Side-chain swaps in an antibody Fv against quinol monooxygenase YgiN

Target, YgiN from Microbacteriaceae: MKKVLLAQFTVAPSGAEVVRQLVVEYAHAVRAEKGNRLFAPTTRQDDPNSYLIFEEYENDEAFAVHLSTAHCAAFNAAIAPWIHGGATTLIELVDIESVGGANDSRTLV

Starting Fv, numbered sequentially along each chain: VH: EVKLVESGGGLVQPGGSLSLSCAASGFYFNVWTMTWVRQPPGKALEWLALIRNEEAGGTTEYSASVKGRFTISRDNSQSILYLQMNALRAEDSATYYCTRNYFAFNAMIYWGQGTTLTVSS VL: DIQMTQSPASLSVSVGETVTITCRATKNVDDDDAWYQQKQGRSPQLLVYAADYLDDGVPSRFSGSGSGTQFSLRINSLQSEDFGNYYCQHSDDNSITFGGGTKLEIK

Folding the sequences together gives this model.
């Protein structure tokens, strides 16, 4: 089953440009992972410092590999000084067309 | 816009010393690995040295051809990359490029225009 | 240090042809391979990173492939602006090595 998530964080105004540059190049590193299916960084139209990153991975194992990469660790360390709380929030998502007798009871957004 | 501007090249006698600098702008210098590459006239590119960002401890790596003679350094407050070159030889004659590595790769996405060093007696 | 063999050293081909340039390392390495184009009198420009990913703005007629000790750059339907020099790059954790280059000339 594919792994689907939304990563969220808010950037202090002083970090707006540095975080934007990091996210753009980090996206290319994530997309180069064999198990990544989608990595789509966006910001709110009404708040360009509020990031929403839509992510899909082939399965849970592919996401675990993503979390173990050096570029994931480096990115999170690099942005931490400029984001509220020092860390991203991950929201796990369930595909609404993935229904049947054995529904997956994952965390809702 | 990302810009890298090398300076300090010139004519030097064998055994001499020279310091190159690279002024960086258009990105937050402190979080990126920076690299020096050279190209002798009509020859291939040659990697010389890299210096990692502050979060990675500012560690350095050198090619065997220059280790012990060249020193890479950076001034994060001024966004300047340096290459100190000692014990220069004729084979060090080249155009020297300042580069910034792609995030998470050793691929070099941004290049300066180069500065030329000629070592001759 | 890793030794690199880039072949061919030169090619003379016509617009519209397809070419392949190959690099071979003396050791197995990570998938941290890159390709560069350099026009006469200009700085190199990145084409491919991570073996098979195109940098932004690079035409889709370019493609990279390979892993382990061998990787290639393929250029489909050559255009007049594609002539110039091409360099591969291979790296491990602590060192970076360029290939010897390939001069791509119009026939």

All structures and outcomes here came from a model's predictions, and none was measured.

(1) The first mutant combined heavy-chain Trp32Tyr with light-chain Tyr53Phe. Trp32 had rested on target Gln21, Leu22 and Glu25, while Tyr53 met target Ala32 and hydrogen-bonded to the Arg31 backbone. By the model, the mutant was more likely to bind than the starting design, and it became the reference. Tyr32 only grazed its neighbors, Phe53 kept Ala32, and heavy-chain Phe105 reached target His28. These contacts did not clearly explain the gain.

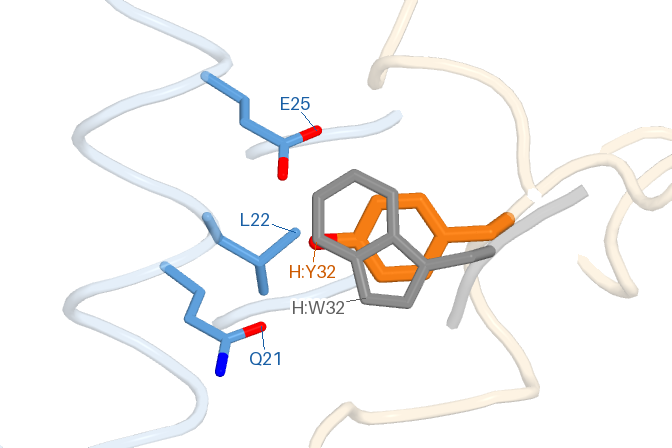
Heavy-chain Trp32Tyr beside target Gln21, Leu22 and Glu25, with the old side chain gray, the new one orange and target residues blue. Dashes in these pictures mark polar contacts in a single prediction; some don't hold up in repeat predictions, and the text doesn't count them.

(2) Heavy-chain Ile109Leu changed a CDR-H3 residue with no consistent target contact. The score was essentially unchanged, so the reference stayed. Leu109 merely brushed target Glu25.

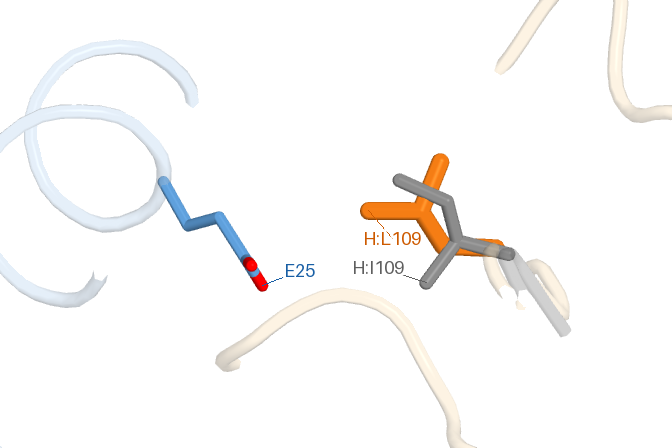
Heavy-chain Ile109Leu near target Glu25.

(3) Heavy-chain Glu55Asp shortened a CDR-H2 side chain lying against target Ala77. Predicted stability hardly moved, and the swap was not kept. Asp55 preserved both charge and contact, which probably explained the tie.

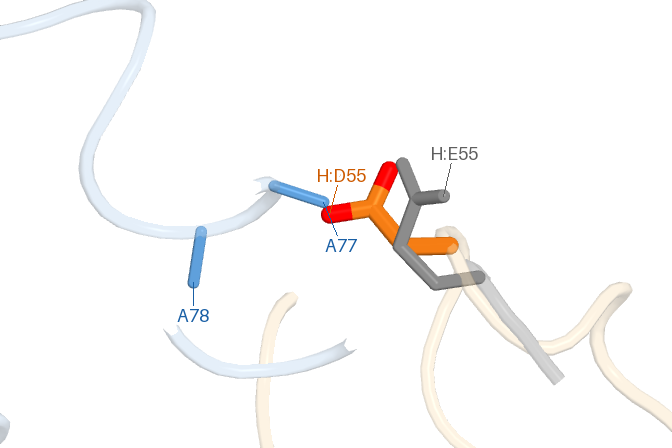
Heavy-chain Glu55Asp with target Ala77 and Ala78.

(4) Heavy-chain Tyr32Phe/Asn101Val was paired with light-chain Tyr49Gly. Tyr32 had skimmed target Gln21, Leu22 and Glu25, Asn101 had grazed Glu25, and framework Tyr49 had pressed against and hydrogen-bonded to target His28. The mutant was inferior by the score. Phe32 settled on target Leu22, but Val101 and Gly49 made no lasting contact. Light-chain Phe53 shifted from target Ala32 to His28, and heavy-chain Tyr102 lost its His28 hydrogen bond. Removing the Tyr49 ring was a plausible but unisolated cause.

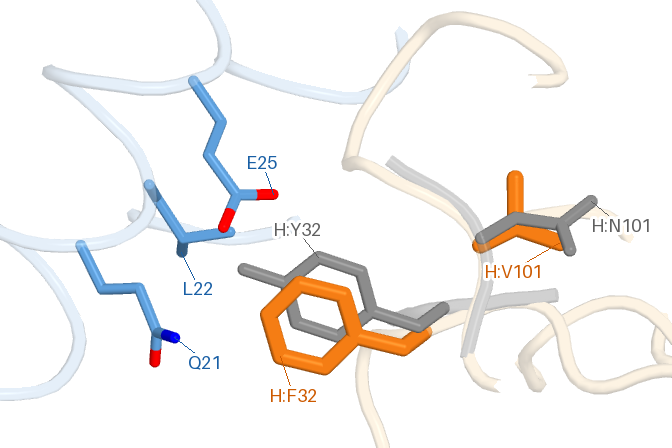
Heavy-chain Tyr32Phe/Asn101Val with target Gln21, Leu22 and Glu25.

(5) Heavy-chain Arg100His replaced the CDR-H3 residue that formed a salt bridge with target Glu25. This swap was predicted to destabilize the complex severely, and no reliable pose emerged. Histidine, shorter and mostly neutral, presumably could not sustain the charge pair.

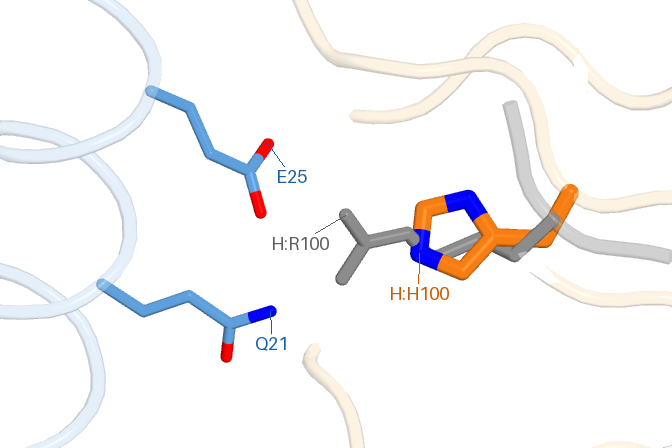
Heavy-chain Arg100His with target Gln21 and Glu25.

(6) Heavy-chain Tyr32Ala/Phe105Gln and light-chain Tyr49Asn removed aromatic rings. Tyr32 had lain loosely by target Gln21, Leu22 and Glu25, Phe105 had covered target His28 and Ala29, and Tyr49 had held His28. The model found binding far less likely and could not place the Fv with confidence. The combined loss of nonpolar surface may have been responsible.

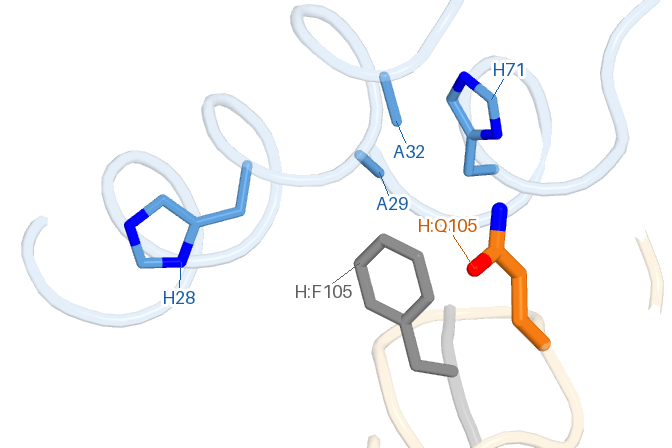
Heavy-chain Phe105Gln with target His28, Ala29, Ala32 and His71.

(7) Heavy-chain Phe103Trp enlarged a CDR-H3 ring nestled among target Leu22, Glu25, Tyr26, Ala74 and Phe75, with a backbone hydrogen bond to Glu25. The swap was predicted to destabilize the complex. Trp103 kept all these contacts and heavy-chain Tyr32 gained target Glu25, but heavy-chain Val31 left target Ala78. The bulkier indole may have displaced its surroundings.

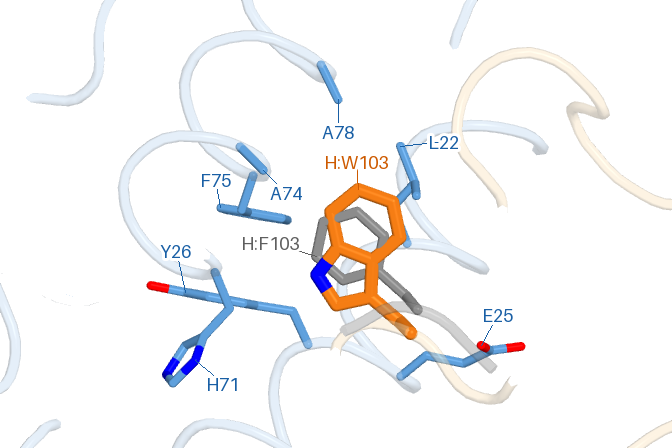
Heavy-chain Phe103Trp among target Leu22, Glu25, Tyr26, His71, Ala74, Phe75 and Ala78.

(8) In heavy-chain Tyr28Phe/Glu55Tyr/Phe103Asp, the old residues had touched target Val18 and Trp82, target Ala77, and the pocket between target Leu22 and Phe75, respectively. The mutant scored far below the reference and had no dependable pose. A carboxylate in a largely nonpolar pocket beside target Glu25 was the likeliest liability, although it was not tested alone.

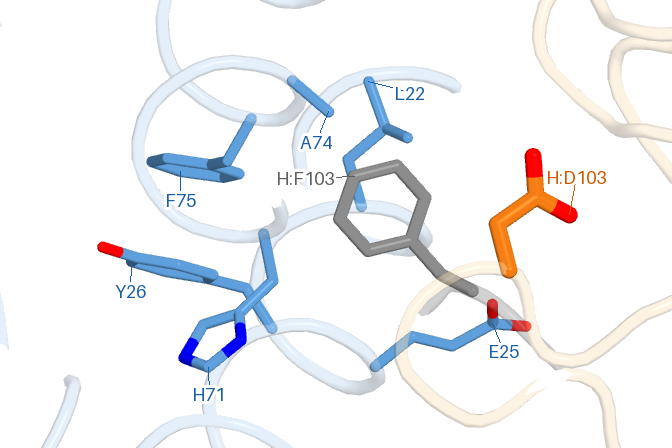
Heavy-chain Phe103Asp among target Leu22, Glu25, Tyr26, His71, Ala74 and Phe75.

(9) Heavy-chain Tyr102Ser/Ala104Gly/Phe105Leu trimmed CDR-H3. Tyr102 had leaned on target Glu25 and His28, hydrogen-bonding to the latter; Ala104 had met target His71, and Phe105 target His28 and Ala29. Superior by the score, this mutant became the reference. Leu105 retained both partners, whereas Ser102 only brushed Glu25, and Gly104 skimmed Ala29 and His71. A slimmer loop may have fitted the target helices more easily.

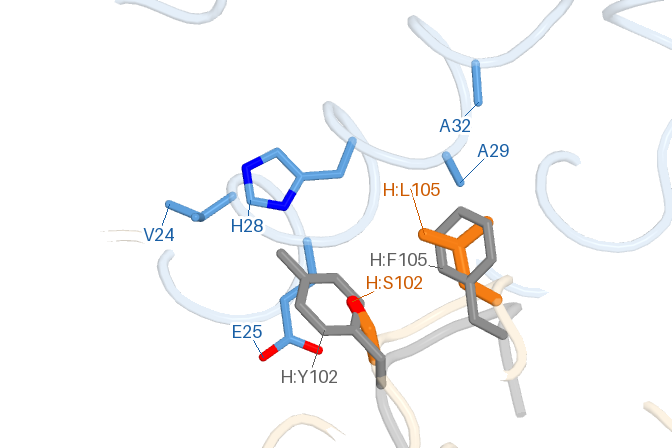
Heavy-chain Tyr102Ser/Phe105Leu with target Val24, Glu25, His28, Ala29 and Ala32.

(10) Heavy-chain Ser102Glu/Tyr110Arg accompanied light-chain Asp56Glu. Ser102 and Tyr110 had lightly touched target Glu25, and Asp56 target Val24 and His28. Binding was much less likely, by the model. Glu102 lay against target His28 with a hydrogen bond, and heavy-chain Tyr32 bonded to target Glu25. However, Arg110 and Glu56 lost contact, and heavy-chain Arg100 lost a hydrogen bond to target Gln21. Repulsion between Glu102 and target Glu25 was one possible cause.

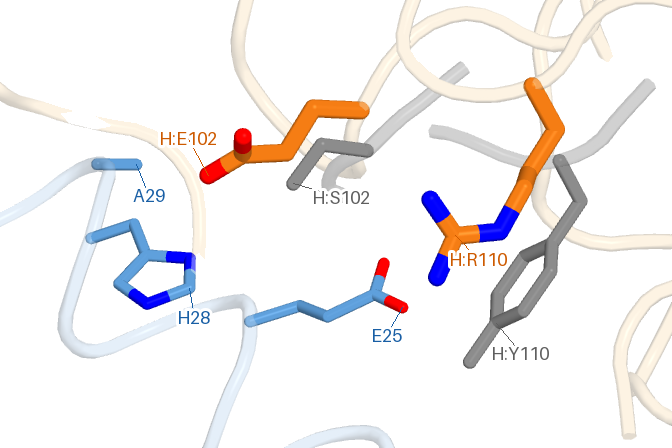
Heavy-chain Ser102Glu/Tyr110Arg with target Glu25, His28 and Ala29.

(11) Heavy-chain Tyr32Ala was combined with light-chain Phe53Tyr. In this reference, Tyr32 rested on target Leu22, and Phe53 on target Arg31 and Ala32. The pair was predicted to destabilize the complex greatly, leaving the pose uncertain. Since the starting design had docked with light-chain Tyr53, the missing ring at heavy-chain 32 seemed the likelier cause, echoing mutant 6.

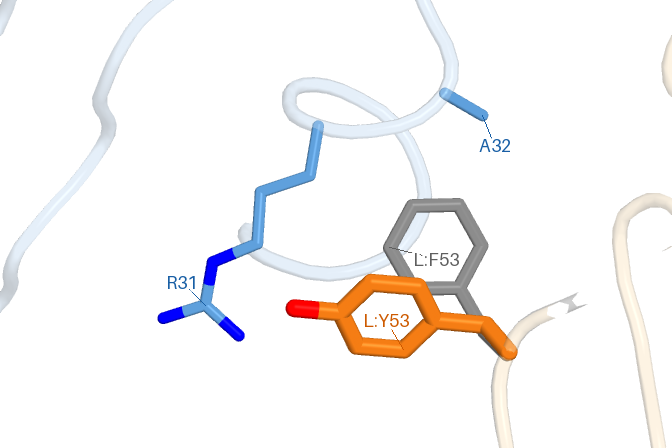
Light-chain Phe53Tyr, overlaid on the earlier design's pose, with target Arg31 and Ala32.

(12) Light-chain Phe53Tyr, at the contact with target Arg31 and Ala32, was next joined by heavy-chain Gly26Phe/Phe27Trp in CDR-H1. The Gly26 backbone had hydrogen-bonded to target Gln21, which Phe27 grazed. The mutant was far inferior by the score. Tyr53 regained its bond to the target Arg31 backbone, but Phe26 made no stable contact and Trp27 only brushed target Val18. Heavy-chain Val31, Tyr32 and Arg100 lost contacts with target Ala78, Leu22 and Gln21, respectively, suggesting that the added bulk had dislodged CDR-H1.

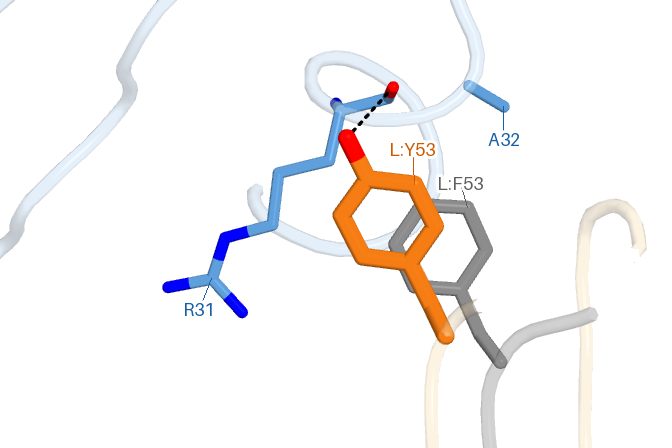
Light-chain Phe53Tyr with target Arg31 and Ala32.

(13) Heavy-chain Gly26Thr/Tyr28Lys/Phe103Lys altered the residues contacting target Gln21, Val18 and the Leu22–Phe75 pocket, respectively. The model judged the mutant far less likely to bind and gave no trustworthy pose. Charged lysines probably suited the nonpolar sites poorly, though the swaps could not be separated.

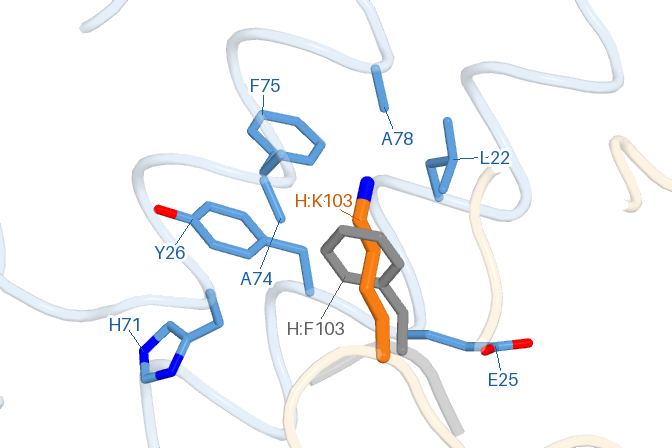
Heavy-chain Phe103Lys, overlaid on the earlier design's pose, among target Leu22, Glu25, Tyr26, His71, Ala74, Phe75 and Ala78.

(14) Heavy-chain Asn101Arg changed a CDR-H3 residue that scarcely reached target Glu25. It was predicted to stabilize the complex and entered the reference. Arg101 remained just as peripheral, and heavy-chain Arg100 lost its hydrogen bond to target Gln21. The contacts did not explain the gain, although longer-range attraction to Glu25 may have contributed.

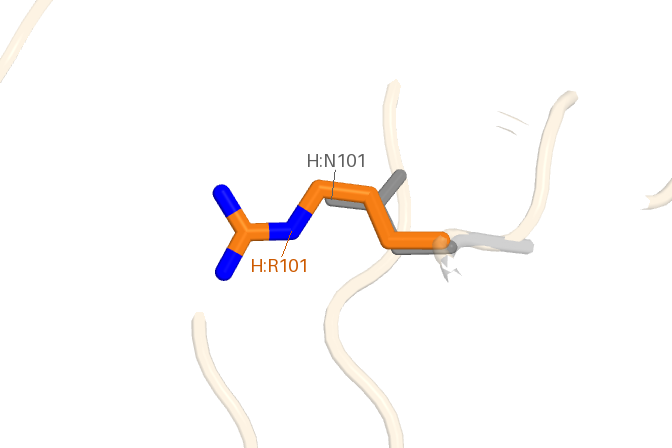
Heavy-chain Asn101Arg, with no target residue near enough to be drawn.

(15) Heavy-chain Gly26Glu/Ser102Trp came with light-chain Phe53Ile. Gly26 had bonded to target Gln21, Ser102 had grazed target Glu25, and Phe53 had spanned target Arg31 and Ala32. By the score, the mutant was inferior. Glu26 kept the backbone bond, Trp102 covered target Glu25 and His28, and heavy-chain Tyr32 and Phe103 gained Glu25 contacts, but Ile53 reached only Ala32. Losing Arg31 or crowding CDR-H3 may have outweighed the additions.

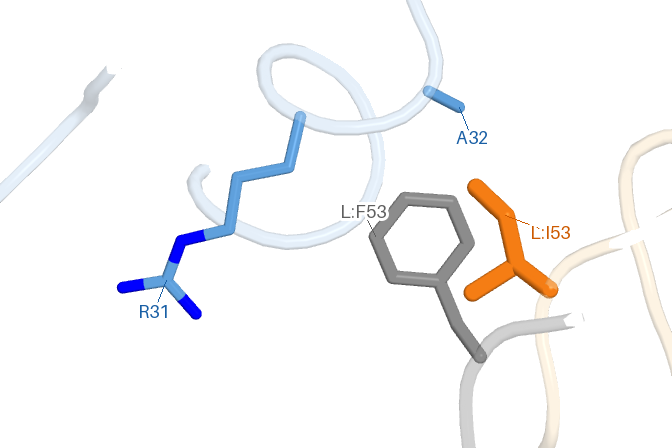
Light-chain Phe53Ile with target Arg31 and Ala32.

(16) Heavy-chain Tyr28Leu/Asn53Asp/Ile109Leu followed. Tyr28 had rested on target Val18 and Trp82, Asn53 had no regular target contact, and Ile109 had brushed target Glu25. The model rated this mutant more likely to bind, and it became the reference. Leu28 kept only Val18, Asp53 stayed clear of the target, and Leu109 closed onto Glu25. Ile109Leu alone had been neutral in an earlier background, so the source of the gain remained unresolved.

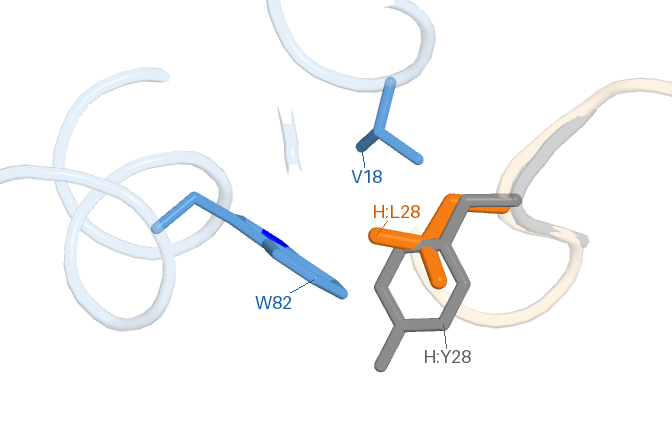
Heavy-chain Tyr28Leu with target Val18 and Trp82.

Mutant 16 was the best overall, far superior to the start by the score, with a confidently predicted interface. It carried the swaps from mutants 1, 9, 14 and 16.

Final Fv: VH: EVKLVESGGGLVQPGGSLSLSCAASGFLFNVYTMTWVRQPPGKALEWLALIRDEEAGGTTEYSASVKGRFTISRDNSQSILYLQMNALRAEDSATYYCTRRSFGLNAMLYWGQGTTLTVSS VL: DIQMTQSPASLSVSVGETVTITCRATKNVDDDDAWYQQKQGRSPQLLVYAADFLDDGVPSRFSGSGSGTQFSLRINSLQSEDFGNYYCQHSDDNSITFGGGTKLEIK

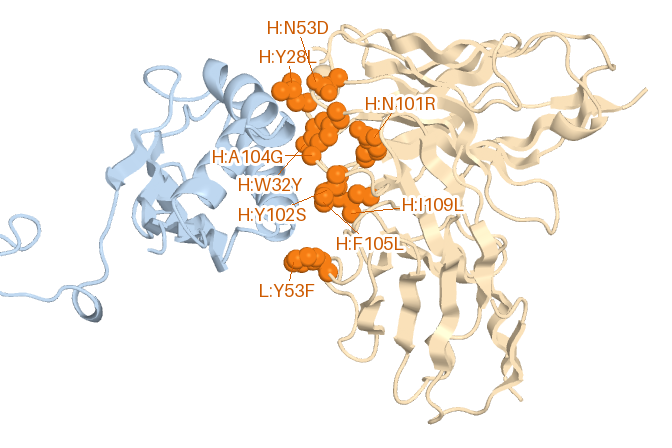
The final complex, with the target pale blue, the Fv pale orange and side chains differing from the start as orange spheres.

The predictions favored two heavy-chain anchors, both supported by single swaps: Arg100, paired with target Glu25, and Phe103, in the pocket of target Leu22, Tyr26, Ala74 and Phe75. Evidence elsewhere came largely from combined swaps. On the heavy chain, it favored Gly26 by target Gln21, a ring at 32 over Leu22, leucines at 28 and 105 against Val18 and His28/Ala29, and small residues at 102 and 104. Arginine at 101 helped on its own. On the light chain, the preferred designs held Tyr49 against target His28 and Phe53 across Arg31 and Ala32, with Asp56 hydrogen-bonding to His28 in the final model.

The predictions disfavored histidine at heavy-chain 100 and tryptophan at 103. They also went against mutants with a charge at heavy-chain 103, alanine at 32 or extra bulk at 26 and 27, and those lacking the light-chain Tyr49 ring. Added hydrogen bonds and contacts did not by themselves signal better predicted binding.